# An antibody Fv against thioredoxin-dependent peroxiredoxin

The starting Fv sits over a stretch of the peroxiredoxin that runs from a loop into a helix. All structures and binding outcomes here are computed, not measured.

Target: MAIVVNKPLPEFEANATGGIKVSNVSHLGQILILYFYPKDNTPGCTTEAMQFRDKFKDFVKAGAVVFGVSRDNMKSHDDFKEKLELPFELIADTEEKMCHMFGVVKNKIMYGKKVKGIERSTFLIGPDGTVAQEWRGLKVPGHVDEVLKAVKTLKSAAGKAAAPAKEAAASVKEDPVQEAA

Starting Fv: VH: EVQLQESGPSLVKPSQTLSLTCSVTGDSDDSDSWSWIRKFPGNKLEYMGYIYSGGETHYHPSLKSRISITRDTSKNQHYLQLSSVTTEDTATYYCANAILEYWGEGTLVTVSA VL: DIVLTQSPATLSVTPGDSVSLSCRASQSIGSPLHWYQQKSHESPRLLIKYAKKLESGIPSRFSGSGSGTDFTLSINSVETEDFGMYFCQQSYDDDVTFGGGTKLEIK

Computed backbone of the complex, before any changes:
């Protein structure tokens, strides 16, 4: 299933640092940010992680949760998270399931050998689980600020859409489990 | 404690390929991405590039046509090859991890006829 | 490439003086600016990472400040072992660059 802007996030499940599981439904009600990066402990990837960390309080204030995604294993992620003091969790996509689902794998020829690389990408998912925006093939400079601006815009729009129906509240006690997500 | 040691020839003739080995030893919690850096006469430092465990590399754009970084994980070694050298490639060459926390001792390579 | 300009090129001081070394980036880079010390016949040693974070094992007389384009390494009360070269390095992206260095020498 391909990722399509303005459509629900396809079904997936993944493990992150901190014993956290992440899925297409695990963070409904919050804005979900998934940023894909090539490798722990490299210059650009370290900078990107630090920039998300430095803005983390702003993301939380805007109702967002952040996960970094790479093919590194959980031990590498635990060490990277600790070294940089990241306040968010990192998904260990060691089998490349999320990388393929999100279409961020590209082929390269390295040292006469065909290898797969991760195209640096970020996905913004609304509180209803719908993909709101994507950035593919991005450069680290300025990116985190652009994501934060998009998050703030999405929060404002989602807040208006989620505003309680004041007239209906007087007469309605509907089954809450049937409320659309 | 991670330790890095460069080895290879100290003298290379112009037009030849410069080849260096970095041996990695010690207790590592570690990044498996390794880099090469060189320091020219006059104290100019240049980050040449790095390699991941899966063989993916990133090279400085000015070197892309001449540089090759490879690794042998079974030996805990990574290698630098720089082709078609000139006297302008004379420098002290260091290996390090990709984010430059751990540096080797460096090895001077002179390119001269 | 992001150019890092270090000033002054040489700084002559007496042990006990407090000093500041400047690094200026050719564009705004935020905080991924790092400082290294290199003494004669030694490899570079990381002192400060991400503009302000002191590396483990580095004396507290070293500190870093700045963001964006203008960065400073400060040494409070220079000691005799502090003389040598100091380099800044940026990692804003994977095209890492270094400054030209500042030589800290005894007056």
């Amino acid at each position: 299933m391909a990722i399509v802007v303005n459509k629900p996030l396809p079904e997936f499940e993944a493990n992150a640092t901190g014993g956290i599981k992440v899925s297409n439904v695990s963070h409904l009600g919050q804005i979900l940010i998934l940023y894909f990066y090539p490798k722990d402990n490299t210059p650009g990837c370290t900078t990107e992680a630090m920039q998300f960390r430095d803005k983390f309080k702003d993301f939380v204030k805007a109702g967002a949760v952040v996960f970094g995604v790479s093919r590194d294993n959980m031990k590498s992620h635990d060490d990277f998270k600790e070294k940089l003091e990241l306040p968010f969790e990192l998904i260990a996509d060691t089998e490349e399931k999320m990388c393929h689902m999100f279409g961020v794998v590209k082929n390269k020829i390295m040292y006469g050998k065909k290898v797969k690389g991760i195209e640096r990408s970020t996905f913004l998912i609304g509180p209803d689980g719908t993909v709101a925006q994507e950035w593919r093939g991005l450069k680290v400079p300025g990116h985190v600020d652009e994501v934060l601006k998009a998050v703030k815009t999405l929060k404002s729009a989602a807040g208006k859409a989620a505003a309680p129906a004041k007239e209906a509240a007087a007469s309605v006690k509907e089954d809450p489990v049937q409320e659309a997500a | 404690e991670v330790q890095l040691q460069e080895s290879g020839p100290s003298l290379v003739k112009p037009s030849q390929t410069l080849s260096l080995t970095c041996s990695v030893t010690g207790d590592s919690d570690d990044s498996d991405s390794w880099s090469w850096i060189r320091k020219f006469p006059g104290n100019k430092l240049e980050y040449m590039g790095y390699i991941y465990s899966g063989g993916e590399t990133h090279y400085h754009p000015s070197l892309k046509s001449r540089i090759s970084i490879t690794r042998d994980t079974s030996k805990n070694q990574h290698y630098l090859q720089l082709s078609s050298v000139t006297t302008e490639d004379t420098a002290t060459y260091y290996c390090a991890n990709a984010i430059l926390e751990y540096w080797g001792e460096g090895t001077l390579v002179t390119v001269s006829a | 490439d992001i150019v890092l300009t270090q000033s002054p090129a040489t700084l002559s001081v007496t042990p006990g003086d407090s000093v500041s070394l400047s690094c200026r980036a050719s564009q705004s880079i935020g905080s991924p600016l790092h400082w290294y010390q290199q003494k004669s016949h030694e490899s570079p040693r990381l002192l400060i990472k991400y503009a302000k974070k002191l590396e483990s094992g580095i004396p507290s007389r070293f500190s870093g400040s700045g963001s964006g384009t203008d960065f400073t390494l400060s040494i409070n009360s220079v000691e005799t072992e502090d003389f040598g070269m100091y380099f800044c390095q940026q990692s804003y992206d994977d095209d890492v660059t270094f400054g030209g260095g500042t030589k800290l020498e005894i007056k």

Numbering is sequential along each chain. Binder residues carry VH or VL; the others belong to the target.

VH Tyr50, VH Ile99 and VL Ser91 surround Pro43, while VL Tyr50 lies against Thr46, Met50 and Leu84. Salt bridges join VH Glu56 to Lys108 and VH Glu101 to Lys83. Each variant builds on the best design so far, the reference, and replaces it only if predicted to be better.

## VH Ile99 to Thr; VL Tyr50 to Met, Ser91 to His, Asp93 to Glu

VH Ile99 covers Asn41, Thr42 and Pro43, VL Tyr50 meets Met50, VL Ser91 hydrogen-bonds to Thr47, and VL Asp93 grazes Gly44. The modelled interface after these changes is plausibly less stable. No reliable pose emerges, so the cause is unclear.

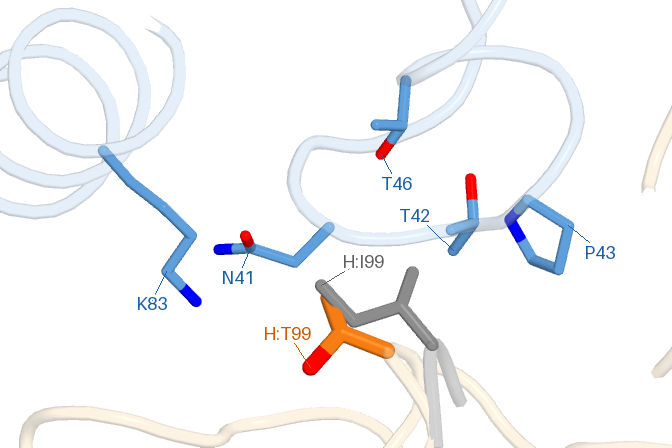
VH Ile99 (gray) to Thr (orange), overlaid on the earlier pose, near target Asn41, Thr42 and Pro43 (blue). Only one of the repeated predictions is pictured each time, with dashes for its possible hydrogen bonds; a bond that most other predictions lack is treated as absent in the text.

## VH Ser33 to Leu, Ile99 to Trp

VH Ser33 brushes Lys39 and Thr42, which VH Ile99 also touches. Think of this pair as a predicted downgrade. The pose is uncertain, so crowding is only a guess.

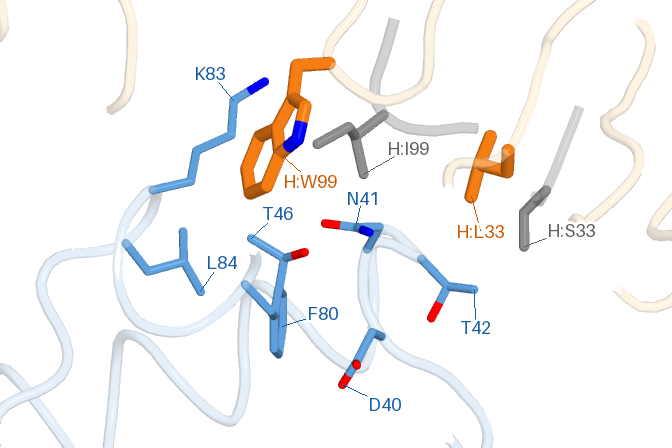
VH Ser33 to Leu and Ile99 to Trp, near Asn41, Thr42 and Lys83.

## VH Ser53 to Asp

The serine hydrogen-bonds to Lys39. This change increases predicted affinity and is kept. Aspartate forms a salt bridge with the same lysine, probably gaining from charge attraction.

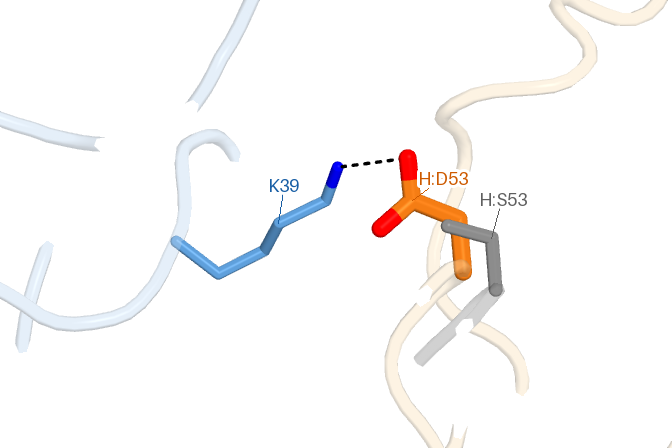
VH Ser53 to Asp, beside Lys39.

## VH Ile99 to Leu

Isoleucine rests against Asn41, Thr42 and Pro43. The modelled interface is plausibly more stable, and leucine stays. It touches the same residues, perhaps fitting better because it branches farther from the backbone. VH Glu56 also switches from Lys108 to Arg71.

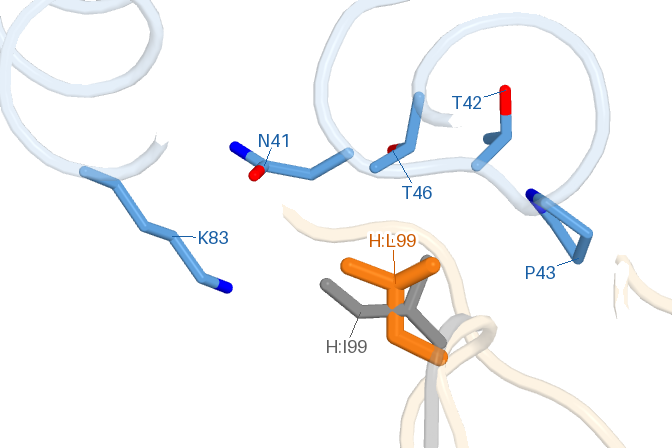
VH Ile99 to Leu, near Asn41, Thr42 and Pro43.

## VH Ser31 to Asn, Ser33 to Val, His58 to Tyr, Leu99 to Glu

The VH Ser31 backbone hydrogen-bonds to Lys39, VH Ser33 skims Thr42, VH His58 has no lasting contact, and VH Leu99 covers Asn41 through Pro43. Think of this set as a large predicted downgrade.

The Lys39 hydrogen bond disappears, though VH Val33 meets Lys39 and Thr42. VH Glu99 abandons leucine's patch for Lys83, which loses its bridge to VH Glu101. Any of these could contribute.

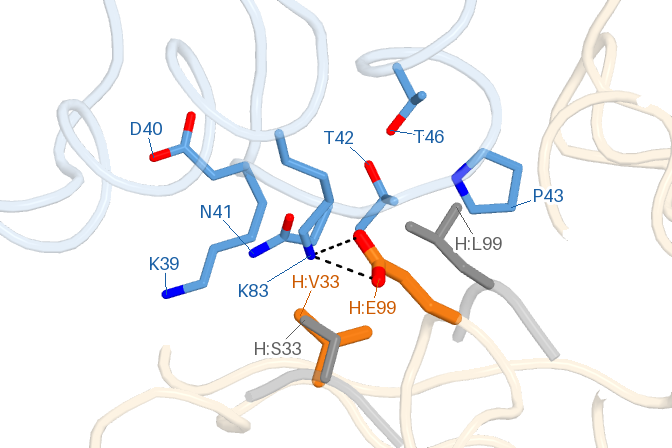
VH Leu99 to Glu and Ser33 to Val, near Lys39, Thr42 and Lys83.

## VH Tyr52 to Leu; VL Pro32 to His, Ser91 to Tyr, Tyr92 to Gln

VH Tyr52 touches Pro38, Lys39 and Thr42. VL Pro32 grazes Thr47, VL Ser91 meets Pro43 and Thr47, and VL Tyr92 leans on Pro141. Together the changes raise predicted affinity, and all carry forward.

VL Tyr91 spans Pro43 and Thr46 while keeping the backbone bond to Thr47, and VL His32 reaches Met50. Better coverage of the helix may outweigh the sparser contacts of VH Leu52 and VL Gln92.

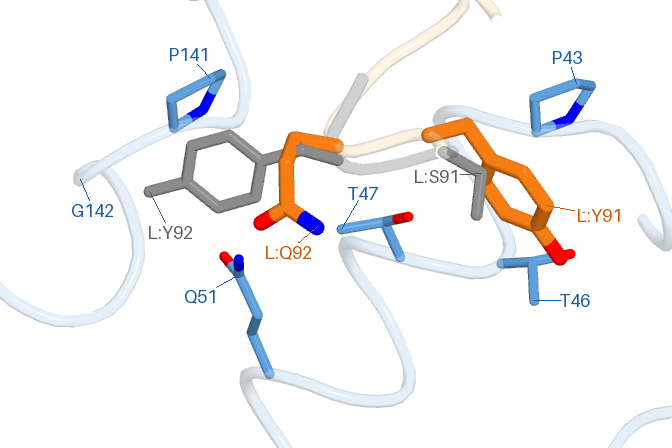
VL Ser91 to Tyr and Tyr92 to Gln, near Pro43, Thr46 and Pro141.

## VL His32 to Leu, Gln92 to Tyr

The histidine touches Met50; the glutamine only skims Thr47, Gln51, Val140 and Pro141. The modelled interface is plausibly more stable, making this the reference.

VL Leu32 lies against Thr47 and Met50, a natural partner for leucine. The restored VL Tyr92 contacts Thr47 and hydrogen-bonds to Gln51. Either could drive the gain, which comes despite VL Asp94 losing its bridge to Arg120.

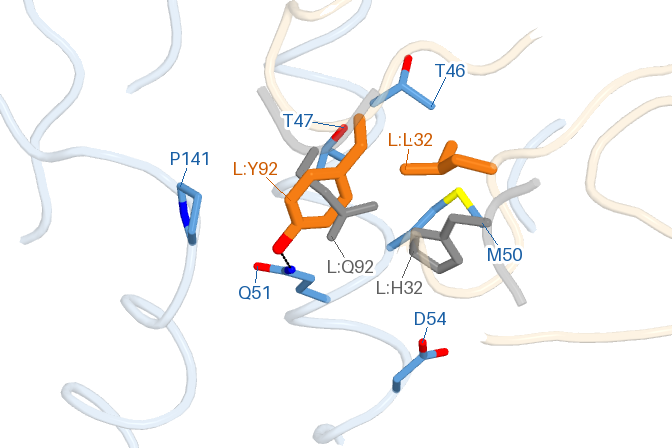
VL His32 to Leu and Gln92 to Tyr, near Thr47, Met50 and Gln51.

## VH Ser33 to Ile

The serine lightly contacts Lys39 and Thr42. Think of isoleucine as a predicted downgrade. It presses against both and adds Asn41, so extra contact is not enough. Bulk may suit this polar loop poorly, consistent with the leucine and valine variants.

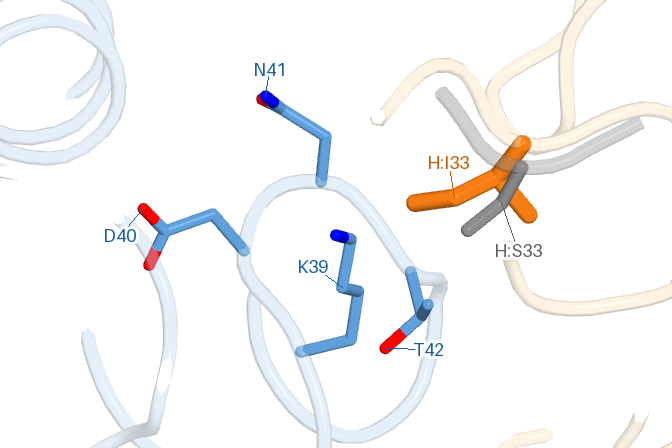
VH Ser33 to Ile, near Lys39, Asn41 and Thr42.

## VH Leu99 to Glu

Leucine covers Asn41, Thr42 and Pro43. Alone, this change sharply decreases predicted affinity. Glutamate keeps Asn41 and bridges to Lys83 but loses Thr42 and Pro43. The ion pair apparently cannot repay the lost nonpolar packing and the cost of shedding water.

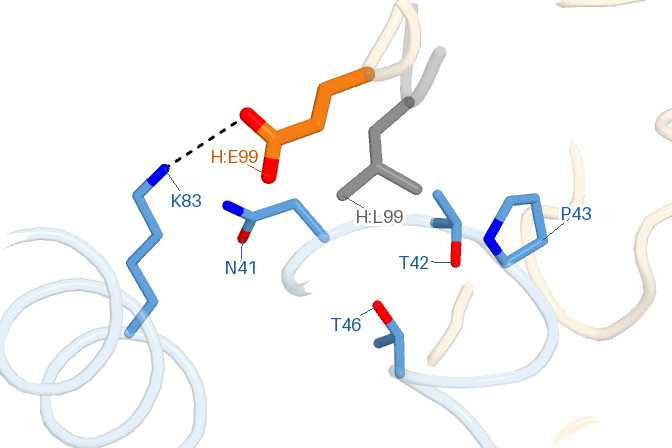
VH Leu99 to Glu, near Asn41, Pro43 and Lys83.

## VH Thr57 to His

Threonine just reaches Met110. The modelled interface is plausibly as stable as before, so the reference stands. Histidine meets Met110 more fully while VL Tyr50 loses Lys83, possibly cancelling any benefit.

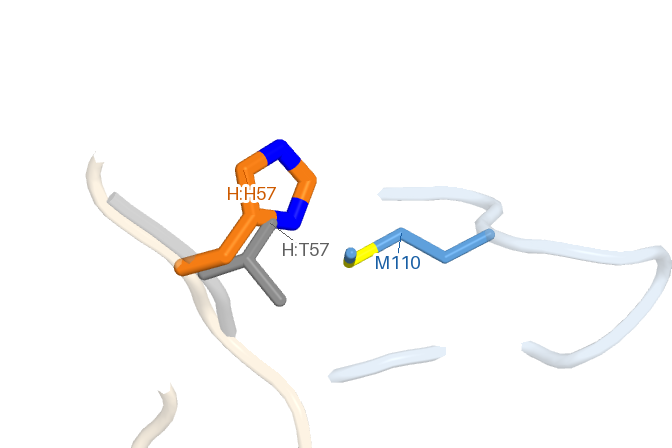
VH Thr57 to His, beside Met110.

## VL Asp93 to Ile

Aspartate touches Pro141, and its backbone hydrogen-bonds to Thr47. Think of this change as a predicted downgrade. Isoleucine keeps both interactions and adds packing with Thr47 and Val140, so the contacts do not explain the result.

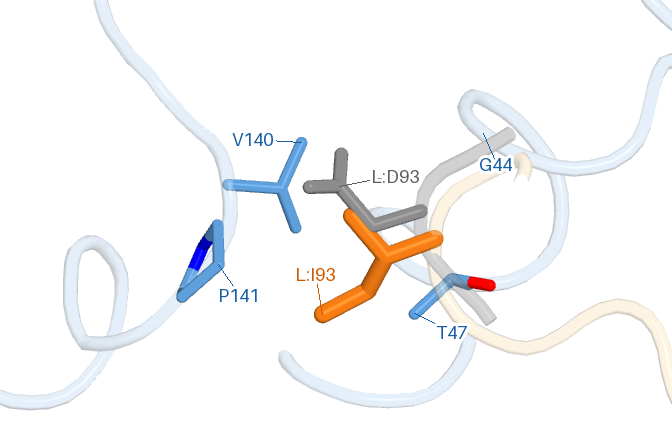
VL Asp93 to Ile, near Thr47, Val140 and Pro141.

## VH Leu99 to Glu; VL Gly30 to Met

VH Leu99 sits against Asn41 through Pro43, while VL Gly30 has no persistent partner. The pair greatly lowers predicted affinity. VL Met30 reaches Met50 and Gln51, but VH Glu99 retains only Asn41. Given its effect alone, glutamate probably accounts for much of the loss.

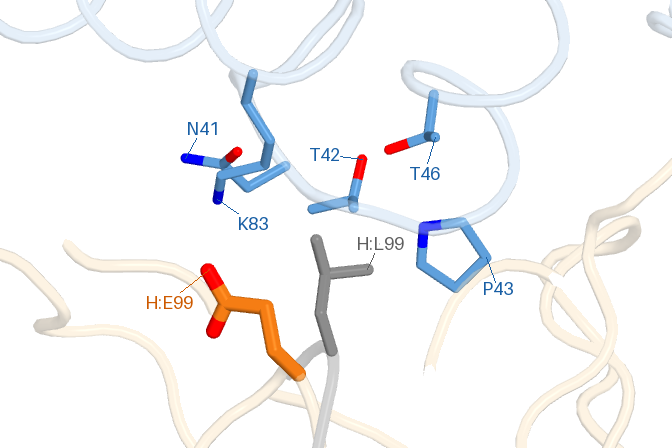
VH Leu99 to Glu, near Asn41, Thr42 and Pro43.

## VL Gly30 to Met, Tyr91 to Ser

The glycine makes no regular contact; the tyrosine spans Pro43 and Thr46. The modelled interface is plausibly far less stable. VL Met30 touches Gln51, and VL Ser91 offers only a backbone bond to Thr47. Losing the ring is a likely cause, but the methionine, never tested alone, may share responsibility.

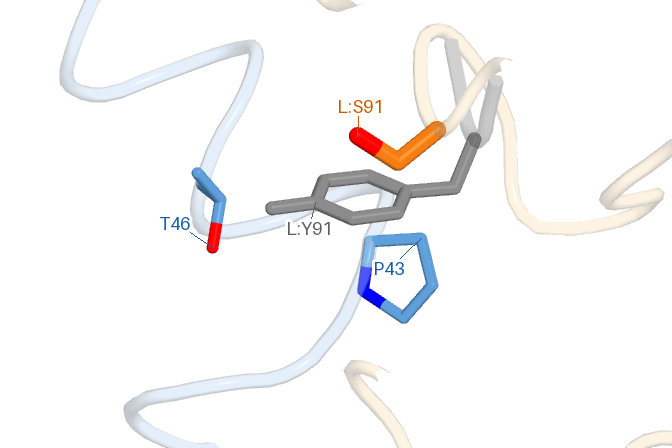
VL Tyr91 to Ser, near Pro43 and Thr46.

## VH Leu52 to Trp, Asp53 to Phe, Glu56 to Trp; VL Tyr92 to Leu

VH Leu52 touches Lys39, VH Asp53 and VH Glu56 bridge to Lys39 and Lys108, and VL Tyr92 hydrogen-bonds to Gln51. Think of this set as a major predicted downgrade.

The tryptophans lie against the lysines, VH Phe53 hardly reaches Lys39, and VL Leu92 meets Thr47 and Pro141. Such packing seems a poor substitute for the lost salt bridges and hydrogen bond.

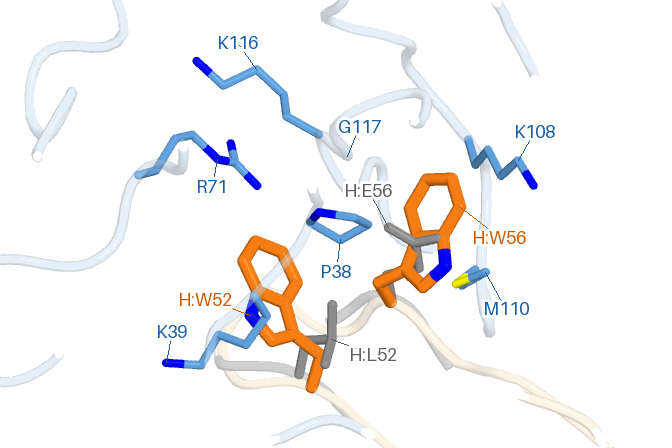
VH Leu52 to Trp and Glu56 to Trp, near Lys39, Arg71 and Lys108.

## VH Ala98 to Ile

Alanine grazes Asn41 and Pro43. This change decreases predicted affinity. Isoleucine contacts Thr42 and Pro43, but VH Tyr50 loses Thr42, and VH Ser31 and VH Leu52 lose Lys39. The larger side chain may push the target loop away.

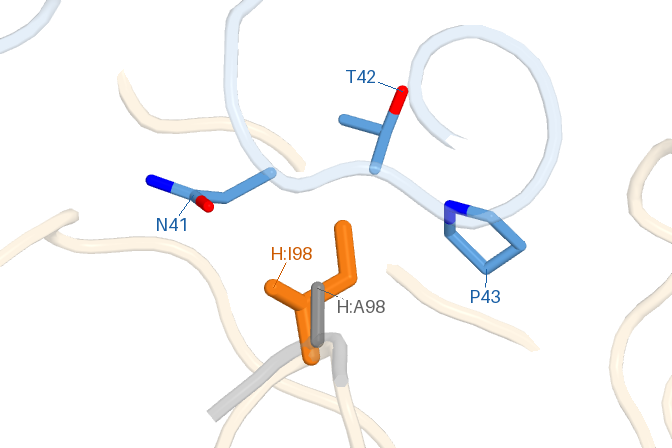
VH Ala98 to Ile, near Asn41, Thr42 and Pro43.

## The final design and what the target wants

The best design carries VH Leu52, Asp53 and Leu99 with VL Leu32 and Tyr91. It is predicted to bind far better than the start, in a confidently modelled pose.

Final Fv: VH: EVQLQESGPSLVKPSQTLSLTCSVTGDSDDSDSWSWIRKFPGNKLEYMGYILDGGETHYHPSLKSRISITRDTSKNQHYLQLSSVTTEDTATYYCANALLEYWGEGTLVTVSA VL: DIVLTQSPATLSVTPGDSVSLSCRASQSIGSLLHWYQQKSHESPRLLIKYAKKLESGIPSRFSGSGSGTDFTLSINSVETEDFGMYFCQQYYDDDVTFGGGTKLEIK

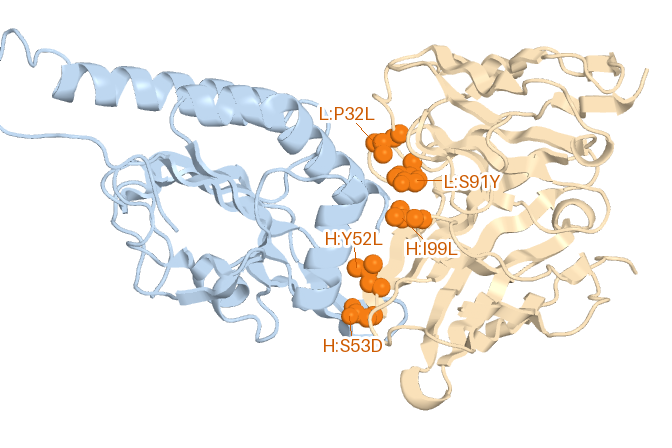
The final complex, with the target pale blue, the binder pale orange and side chains that differ from the start as orange spheres.

The predictions favor nonpolar cover around Thr42 and Pro43: leucine at VH 99, alongside VH Tyr50 and VL Tyr91. Along the helix, they favor VL Leu32 against Met50 and VL Tyr92 bonding to Gln51, although these VL choices are tested only in combination.

Around that center, acids meet lysines. VH Asp53 pairs with Lys39, a benefit seen in isolation, while VH Glu56 pairs with Lys108 and VH Glu101 with Lys83.

The predictions argue against glutamate at VH 99, added bulk at VH 33 or VH 98, isoleucine at VL 93, and trading the lysine-facing acids for aromatics.